Mutations at a nanobody interface with a SelT/SelW/SelH family protein

A surface that mixes acidic, basic and nonpolar side chains asks a binder to cover the nonpolar groups without stranding the charges around them. The site on this target, a SelT/SelW/SelH family protein from unclassified Psychrilyobacter, was such a surface, formed mostly by helices. All structures and binding outcomes here are predictions drawn from a modeled interface, and none was measured.

Target sequence: MKPVLSIEFCISCGYEKRALTLMETFVRLYKNDVSSFNLIPSSGGAFEIKFEDLLIFSKRSEDRFPITEELLRTLDEKIRDKK

Starting nanobody (VHH) sequence: QVQLVESGGGLVQAGGSLRLSCAASGFTSTSYIGYWYRQAPGKEREWVAAIISFNDRGRYADSVKGRFTISRDNAKNTVYLQMNSLKPEDTAVYYCNVDKLTDDYDNDDYWGQGTQVTVSA

Residues are numbered sequentially along each chain, not by an antibody scheme. All mutations were in the binder, and each mutant was made from and compared with the baseline, the best design up to that point.

The first mutant carried Y105R in CDR3, where the tyrosine had hydrogen-bonded to target Arg18 and rested against both it and Thr21. It was a poorer predicted binder than the starting design. The new arginine found no lasting contact, probably because target Lys17 and Arg18 repelled its positive charge.

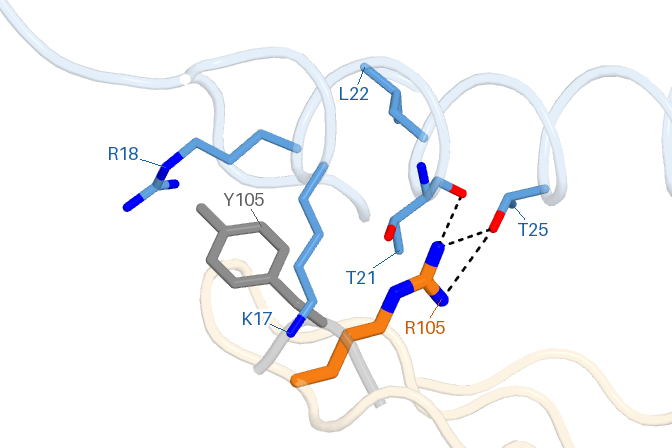
Y105R is shown near target Lys17, Arg18 and Thr21, with the old side chain gray, the new one orange and target residues blue. Throughout, dashed lines are the polar contacts of just the one model drawn; a bond that most other predictions lack is treated as absent in the text.

F54H and D99E were tried together. Phe54 in CDR2 had lain against target Glu69, Leu72 and Arg73, while Asp99 in CDR3 had hydrogen-bonded to target Thr25. The predicted effect was neutral, and the baseline stood. His54 gave up target Leu72 but hydrogen-bonded to Glu69, and Glu99 added a salt bridge to target Arg28. Elsewhere, binder Arg57 lost its bridge to target Asp76, so gains and losses may have cancelled.

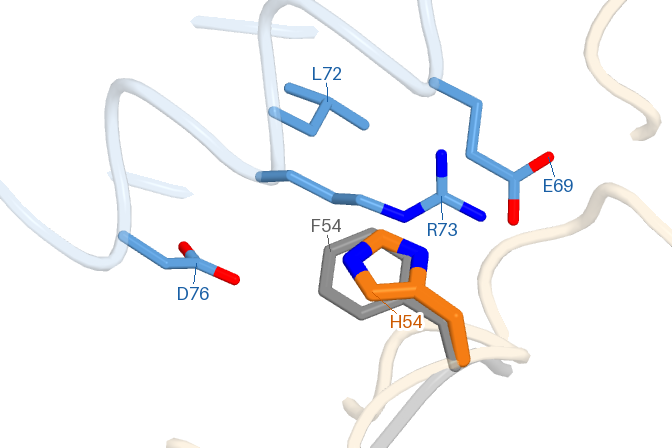
F54H is shown with target Glu69, Leu72, Arg73 and Asp76.

In CDR1, S31R and Y35E replaced a serine hydrogen-bonded to target Glu69 and a tyrosine lying against target Arg28. This mutant was a far poorer predicted binder. It could not be placed reliably on the target, leaving no contacts to explain the loss or assign it to either mutation.

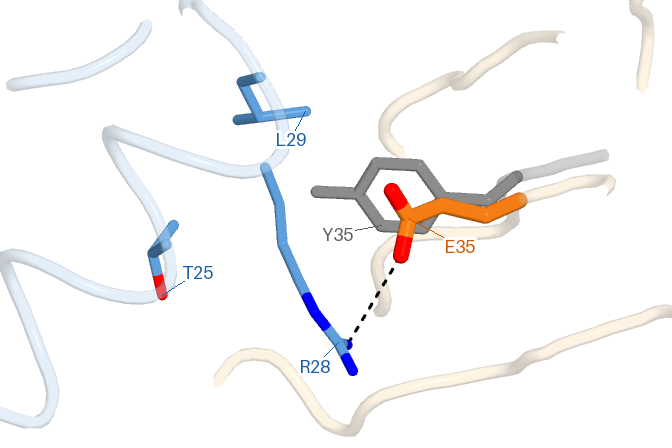
Y35E is shown with target Thr25, Arg28 and Leu29.

The next mutant combined I52P, at a CDR2 residue touching target Leu29, with D106E, at a CDR3 residue that had no regular partner. The predicted effect was positive, and both mutations entered the baseline. Pro52 only grazed target Asp76, whereas Glu106 formed a salt bridge with target Lys17. The longer reach of glutamate may have helped, as may stiffening of the loop by proline, but the two were not separated.

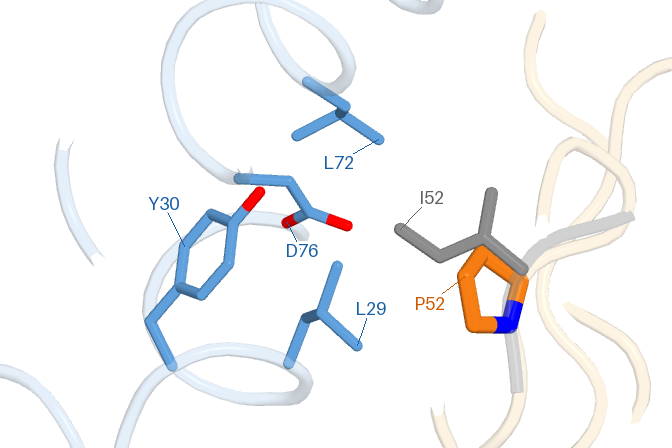
I52P is shown with target Leu29, Tyr30, Leu72 and Asp76.

T30L and S53R altered the margin of the interface, where Thr30 in CDR1 had brushed target Glu69 and Ser53 in CDR2 had made no consistent contact. The result was a poorer predicted binder. Neither new side chain engaged the target, although binder Arg59 gained a hydrogen bond to the backbone of target Leu29. The contacts did not explain the decline.

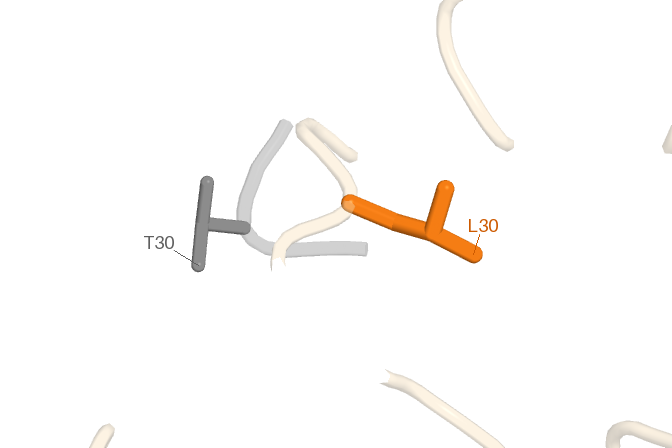
T30L is shown with no target residue near enough to draw.

D99L removed an aspartate that, in this baseline, formed a salt bridge with target Arg28. Predicted binding was essentially unchanged, and the mutation was not kept. Leu99 settled against target Thr25, and binder Arg59 again bonded to the backbone of target Leu29. These contacts may have offset the lost bridge, particularly as other binder residues also held target Arg28.

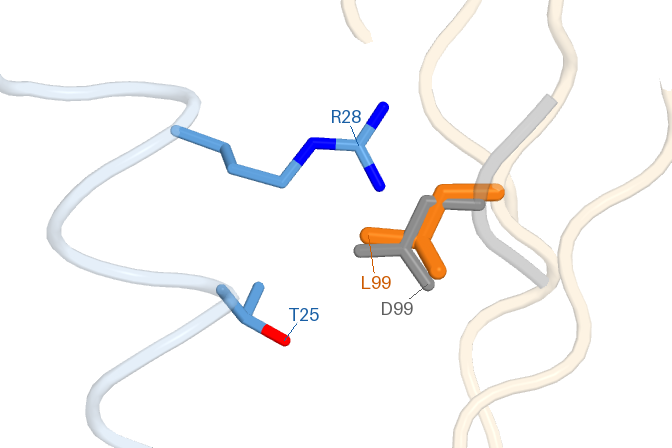
D99L is shown with target Thr25 and Arg28.

Y35E was then paired with A50V. Tyr35 had leaned on target Arg28, and Ala50 in CDR2 had only just reached target Leu29. The predicted effect was negative. Glu35 stayed against target Arg28 and formed salt bridges with it and Lys31, while Val50 made fuller contact with target Leu29. However, binder framework residue Tyr37 lost its hydrogen bond to target Arg28. The added charge pairs perhaps could not replace the fit of the tyrosines around that arginine, though the valine may also have contributed.

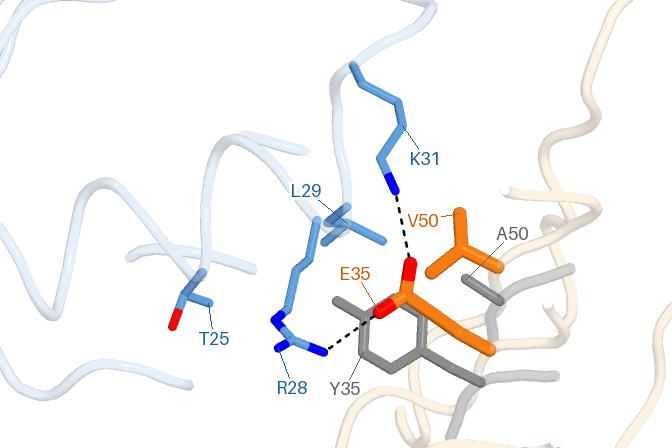
Y35E and A50V are shown with target Thr25, Arg28, Leu29 and Lys31.

R59V and Y105Q changed separate parts of the interface. Arg59 in CDR2 had lain along target Leu29 and Tyr30 and formed salt bridges with Asp33 and Asp76. Tyr105 had touched target Arg18 and made a backbone hydrogen bond to target Thr21. The mutant was a far poorer predicted binder and gave no trustworthy bound arrangement. Loss of the arginine's salt bridges was a plausible cause, but the glutamine could not be excluded.

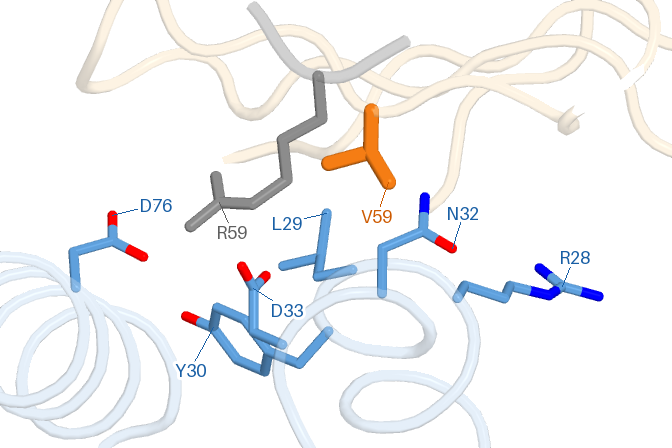
R59V is shown with target Leu29, Tyr30, Asp33 and Asp76.

Y105D alone replaced the same tyrosine beside target Arg18 and Thr21. This was a better predicted binder and became the baseline. Asp105 kept the backbone bond to target Thr21 and lay against target Lys17 and Arg18. Binder Thr102 and Asp103 also gained backbone hydrogen bonds to target Thr68 and Arg18, respectively. A small acidic residue probably suited this basic patch and let the loop settle, consistent with the opposite result for arginine.

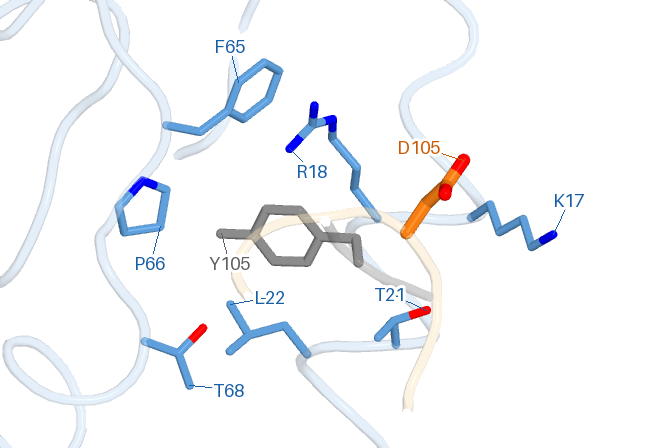
Y105D is shown with target Lys17, Arg18, Thr21 and Thr68.

Y35I and R59K replaced the tyrosine on target Arg28 and the arginine bridging target Asp33 and Asp76. The predicted effect was strongly negative. Ile35 still touched target Arg28, but the hydrogen bond from binder Tyr37 disappeared, and Lys59 bridged to target Asp33 without Asp76. New contacts from binder Trp47 and Pro52 apparently did not make up for these losses.

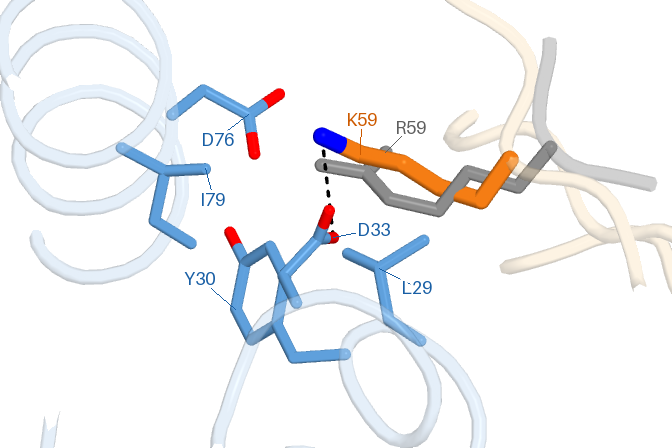
R59K is shown with target Leu29, Tyr30, Asp33 and Asp76.

S31H and T102S changed two small polar residues, Ser31 having hydrogen-bonded to target Glu69 and Thr102 having made a backbone bond to target Thr68. A far poorer predicted binder resulted. His31 kept the hydrogen bond and pressed against target Glu69, while Ser102 scarcely reached target Thr68. Crowding by histidine or a looser CDR3 was possible, but these modest changes did not account for so large a loss.

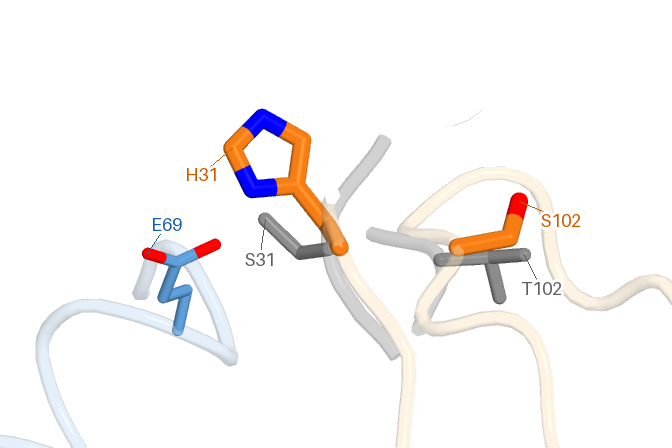
S31H and T102S are shown with target Glu69.

Within CDR3, K100V and D104G replaced a lysine without a stable partner and an aspartate that skimmed target Arg18 and Thr21. The predicted effect was positive, and both were carried forward. Neither new residue engaged the target more than the old one had. Contacts were in fact lost between binder Leu101, Thr102 and Asp105 and target Leu72, Thr68 and Arg18, respectively. The contacts thus left the gain unexplained, though glycine may have eased strain in the loop.

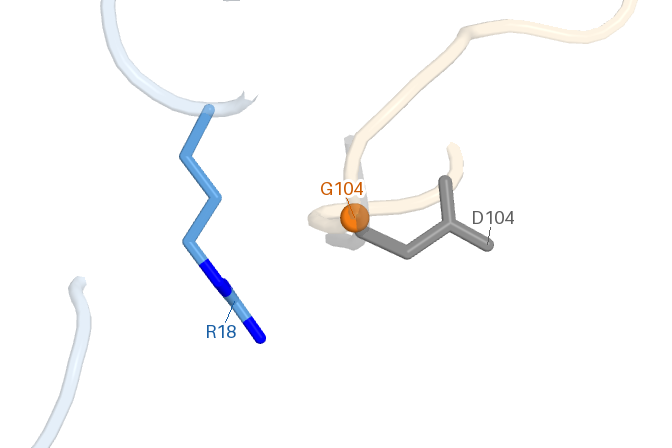
D104G is shown with target Arg18.

A50V was next combined with R59K. Ala50 had lightly touched target Leu29, and Arg59 had spanned target Leu29, Tyr30, Asp33 and Asp76. The mutant was a poorer predicted binder. Val50 met target Leu29, but binder Ile33 lost its contact there. Lys59 retained only a hydrogen bond to the backbone of target Leu29 and the bridge to Asp33. The larger residue at position 50 may have displaced its neighbors.

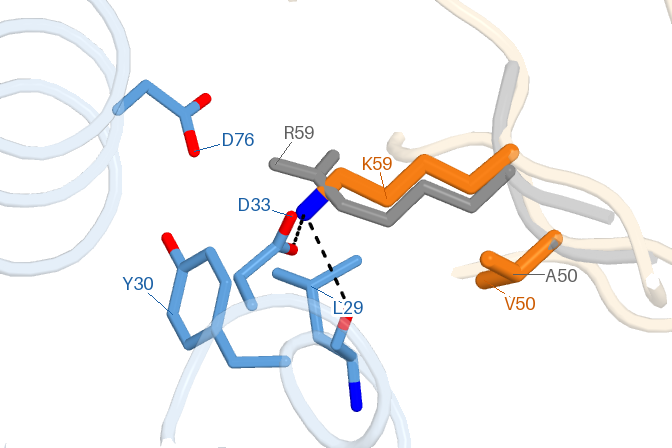
R59K and A50V are shown with target Leu29, Tyr30, Asp33 and Asp76.

R57K changed a CDR2 arginine that lay against target Arg80 despite their like charges. The predicted effect was neutral, so Arg57 stayed. Lys57 made no persistent contact, suggesting that the lost packing and the relieved repulsion were either small or balanced.

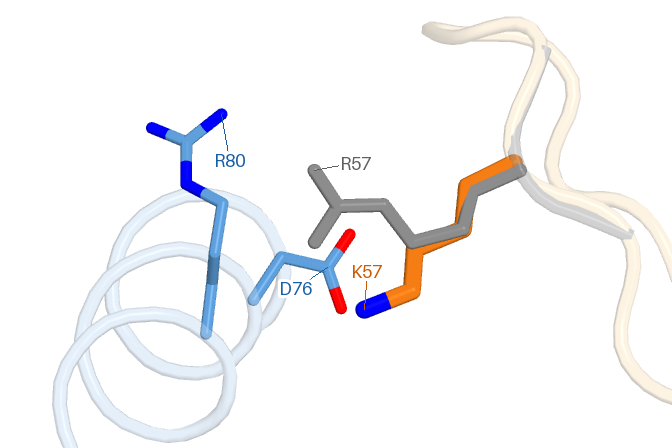
R57K is shown with target Asp76 and Arg80.

L101T and D109Y replaced a CDR3 leucine resting on target Thr68 and a CDR3 aspartate salt-bridged to target Arg28. The predicted effect was strongly negative. No dependable complex emerged, so the cause remained uncertain, although exchanging an acid for a bulky ring beside target Arg28 could have been costly.

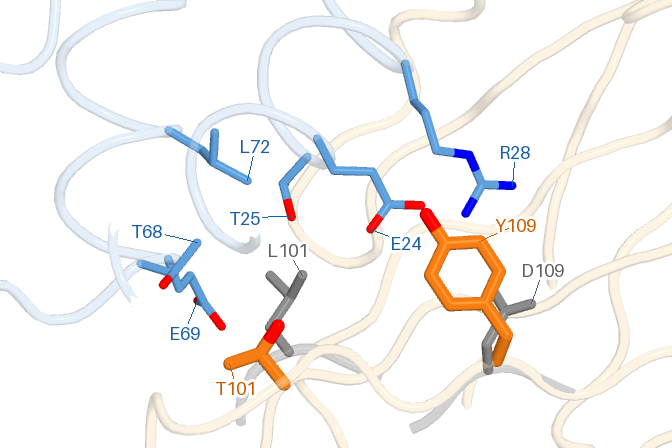
L101T and D109Y are laid onto the earlier design's pose, with target Glu24, Arg28, Thr68 and Leu72.

S29F, at a CDR1 serine with no regular target contact, was paired with R59K, at the arginine linking target Asp33 and Asp76. Predicted binding was about the same, and the baseline was retained. Phe29 found no partner, while Lys59 lay along target Leu29 and Tyr30 and bridged only to Asp33. Unless the phenylalanine compensated indirectly, lysine was tolerable here, which cast suspicion on its partner mutations in the earlier pairs.

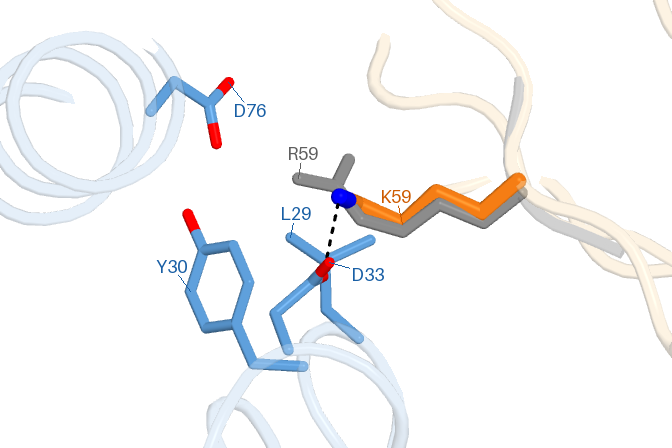
R59K is shown beside target Leu29, Tyr30, Asp33 and Asp76.

Y35I and R59K were tried again on the current baseline, in which Tyr35 still touched target Arg28 and Arg59 still bridged target Asp33 and Asp76. The mutant was a far poorer predicted binder. Ile35 stayed against target Arg28, but binder Tyr37 again lost its bond to that residue, and Lys59 missed target Asp76. Given the neutral result with S29F and R59K, loss of Tyr35 was the likelier cause, although Y35I was never tested alone.

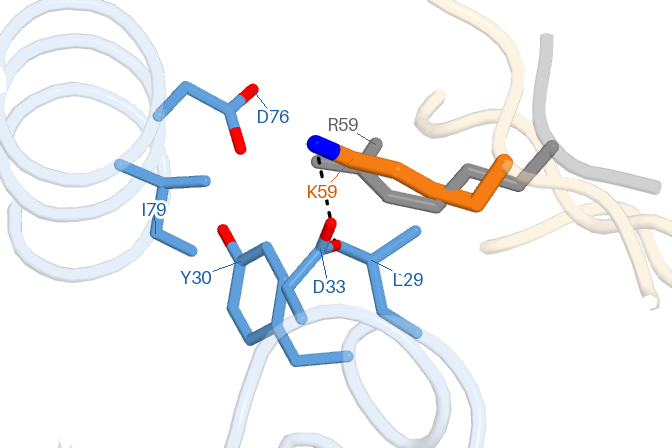
R59K is shown with target Leu29, Tyr30, Asp33, Asp76 and Ile79.

The best design overall carried I52P, K100V, D104G, Y105D and D106E. It was a far better predicted binder than the starting nanobody, and its interface was modeled with confidence.

Final sequence: QVQLVESGGGLVQAGGSLRLSCAASGFTSTSYIGYWYRQAPGKEREWVAAIPSFNDRGRYADSVKGRFTISRDNAKNTVYLQMNSLKPEDTAVYYCNVDVLTDGDENDDYWGQGTQVTVSA

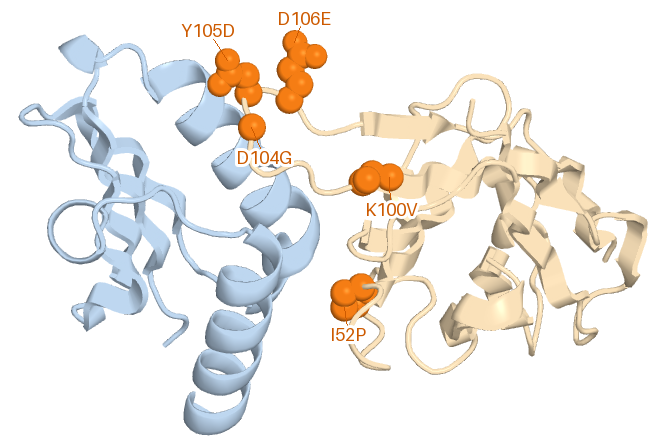
The whole final complex is shown with the target pale blue, the binder pale orange and the side chains that differ from the start as orange spheres.

Taken together, the predictions favored a binder that surrounded target Arg28 with aromatic, polar and acidic groups: Tyr35 for packing, Tyr37 and Asn97 for hydrogen bonds, and Asp99 and Asp109 for salt bridges. Of these, position 99 also accepted leucine. A long, positive side chain at binder position 59 suited the neighboring patch, its aliphatic stem covering target Leu29 and Tyr30 and its tip reaching Asp33 and, with arginine, Asp76. Binder Ile33, Trp47 and Phe54 supplied further nonpolar contact, while Ser31 and Asn55 hydrogen-bonded to target Glu69 and Asp76.

Near target Lys17 and Arg18, the predictions favored a small acid at binder position 105, the only gain traced to a single mutation. Pro52 with Glu106, and Val100 with Gly104, were favored as pairs, although the Glu106 salt bridge was not among the final contacts. The predictions argued against arginine at 105 and, on the weaker evidence of paired mutations, against replacing Tyr35, enlarging Ser31 or Ala50, removing the charge at 59, or changing Leu101 and Asp109 together. New contacts alone did not ensure a better predicted binder, particularly when the arrangement around target Arg28 was disturbed.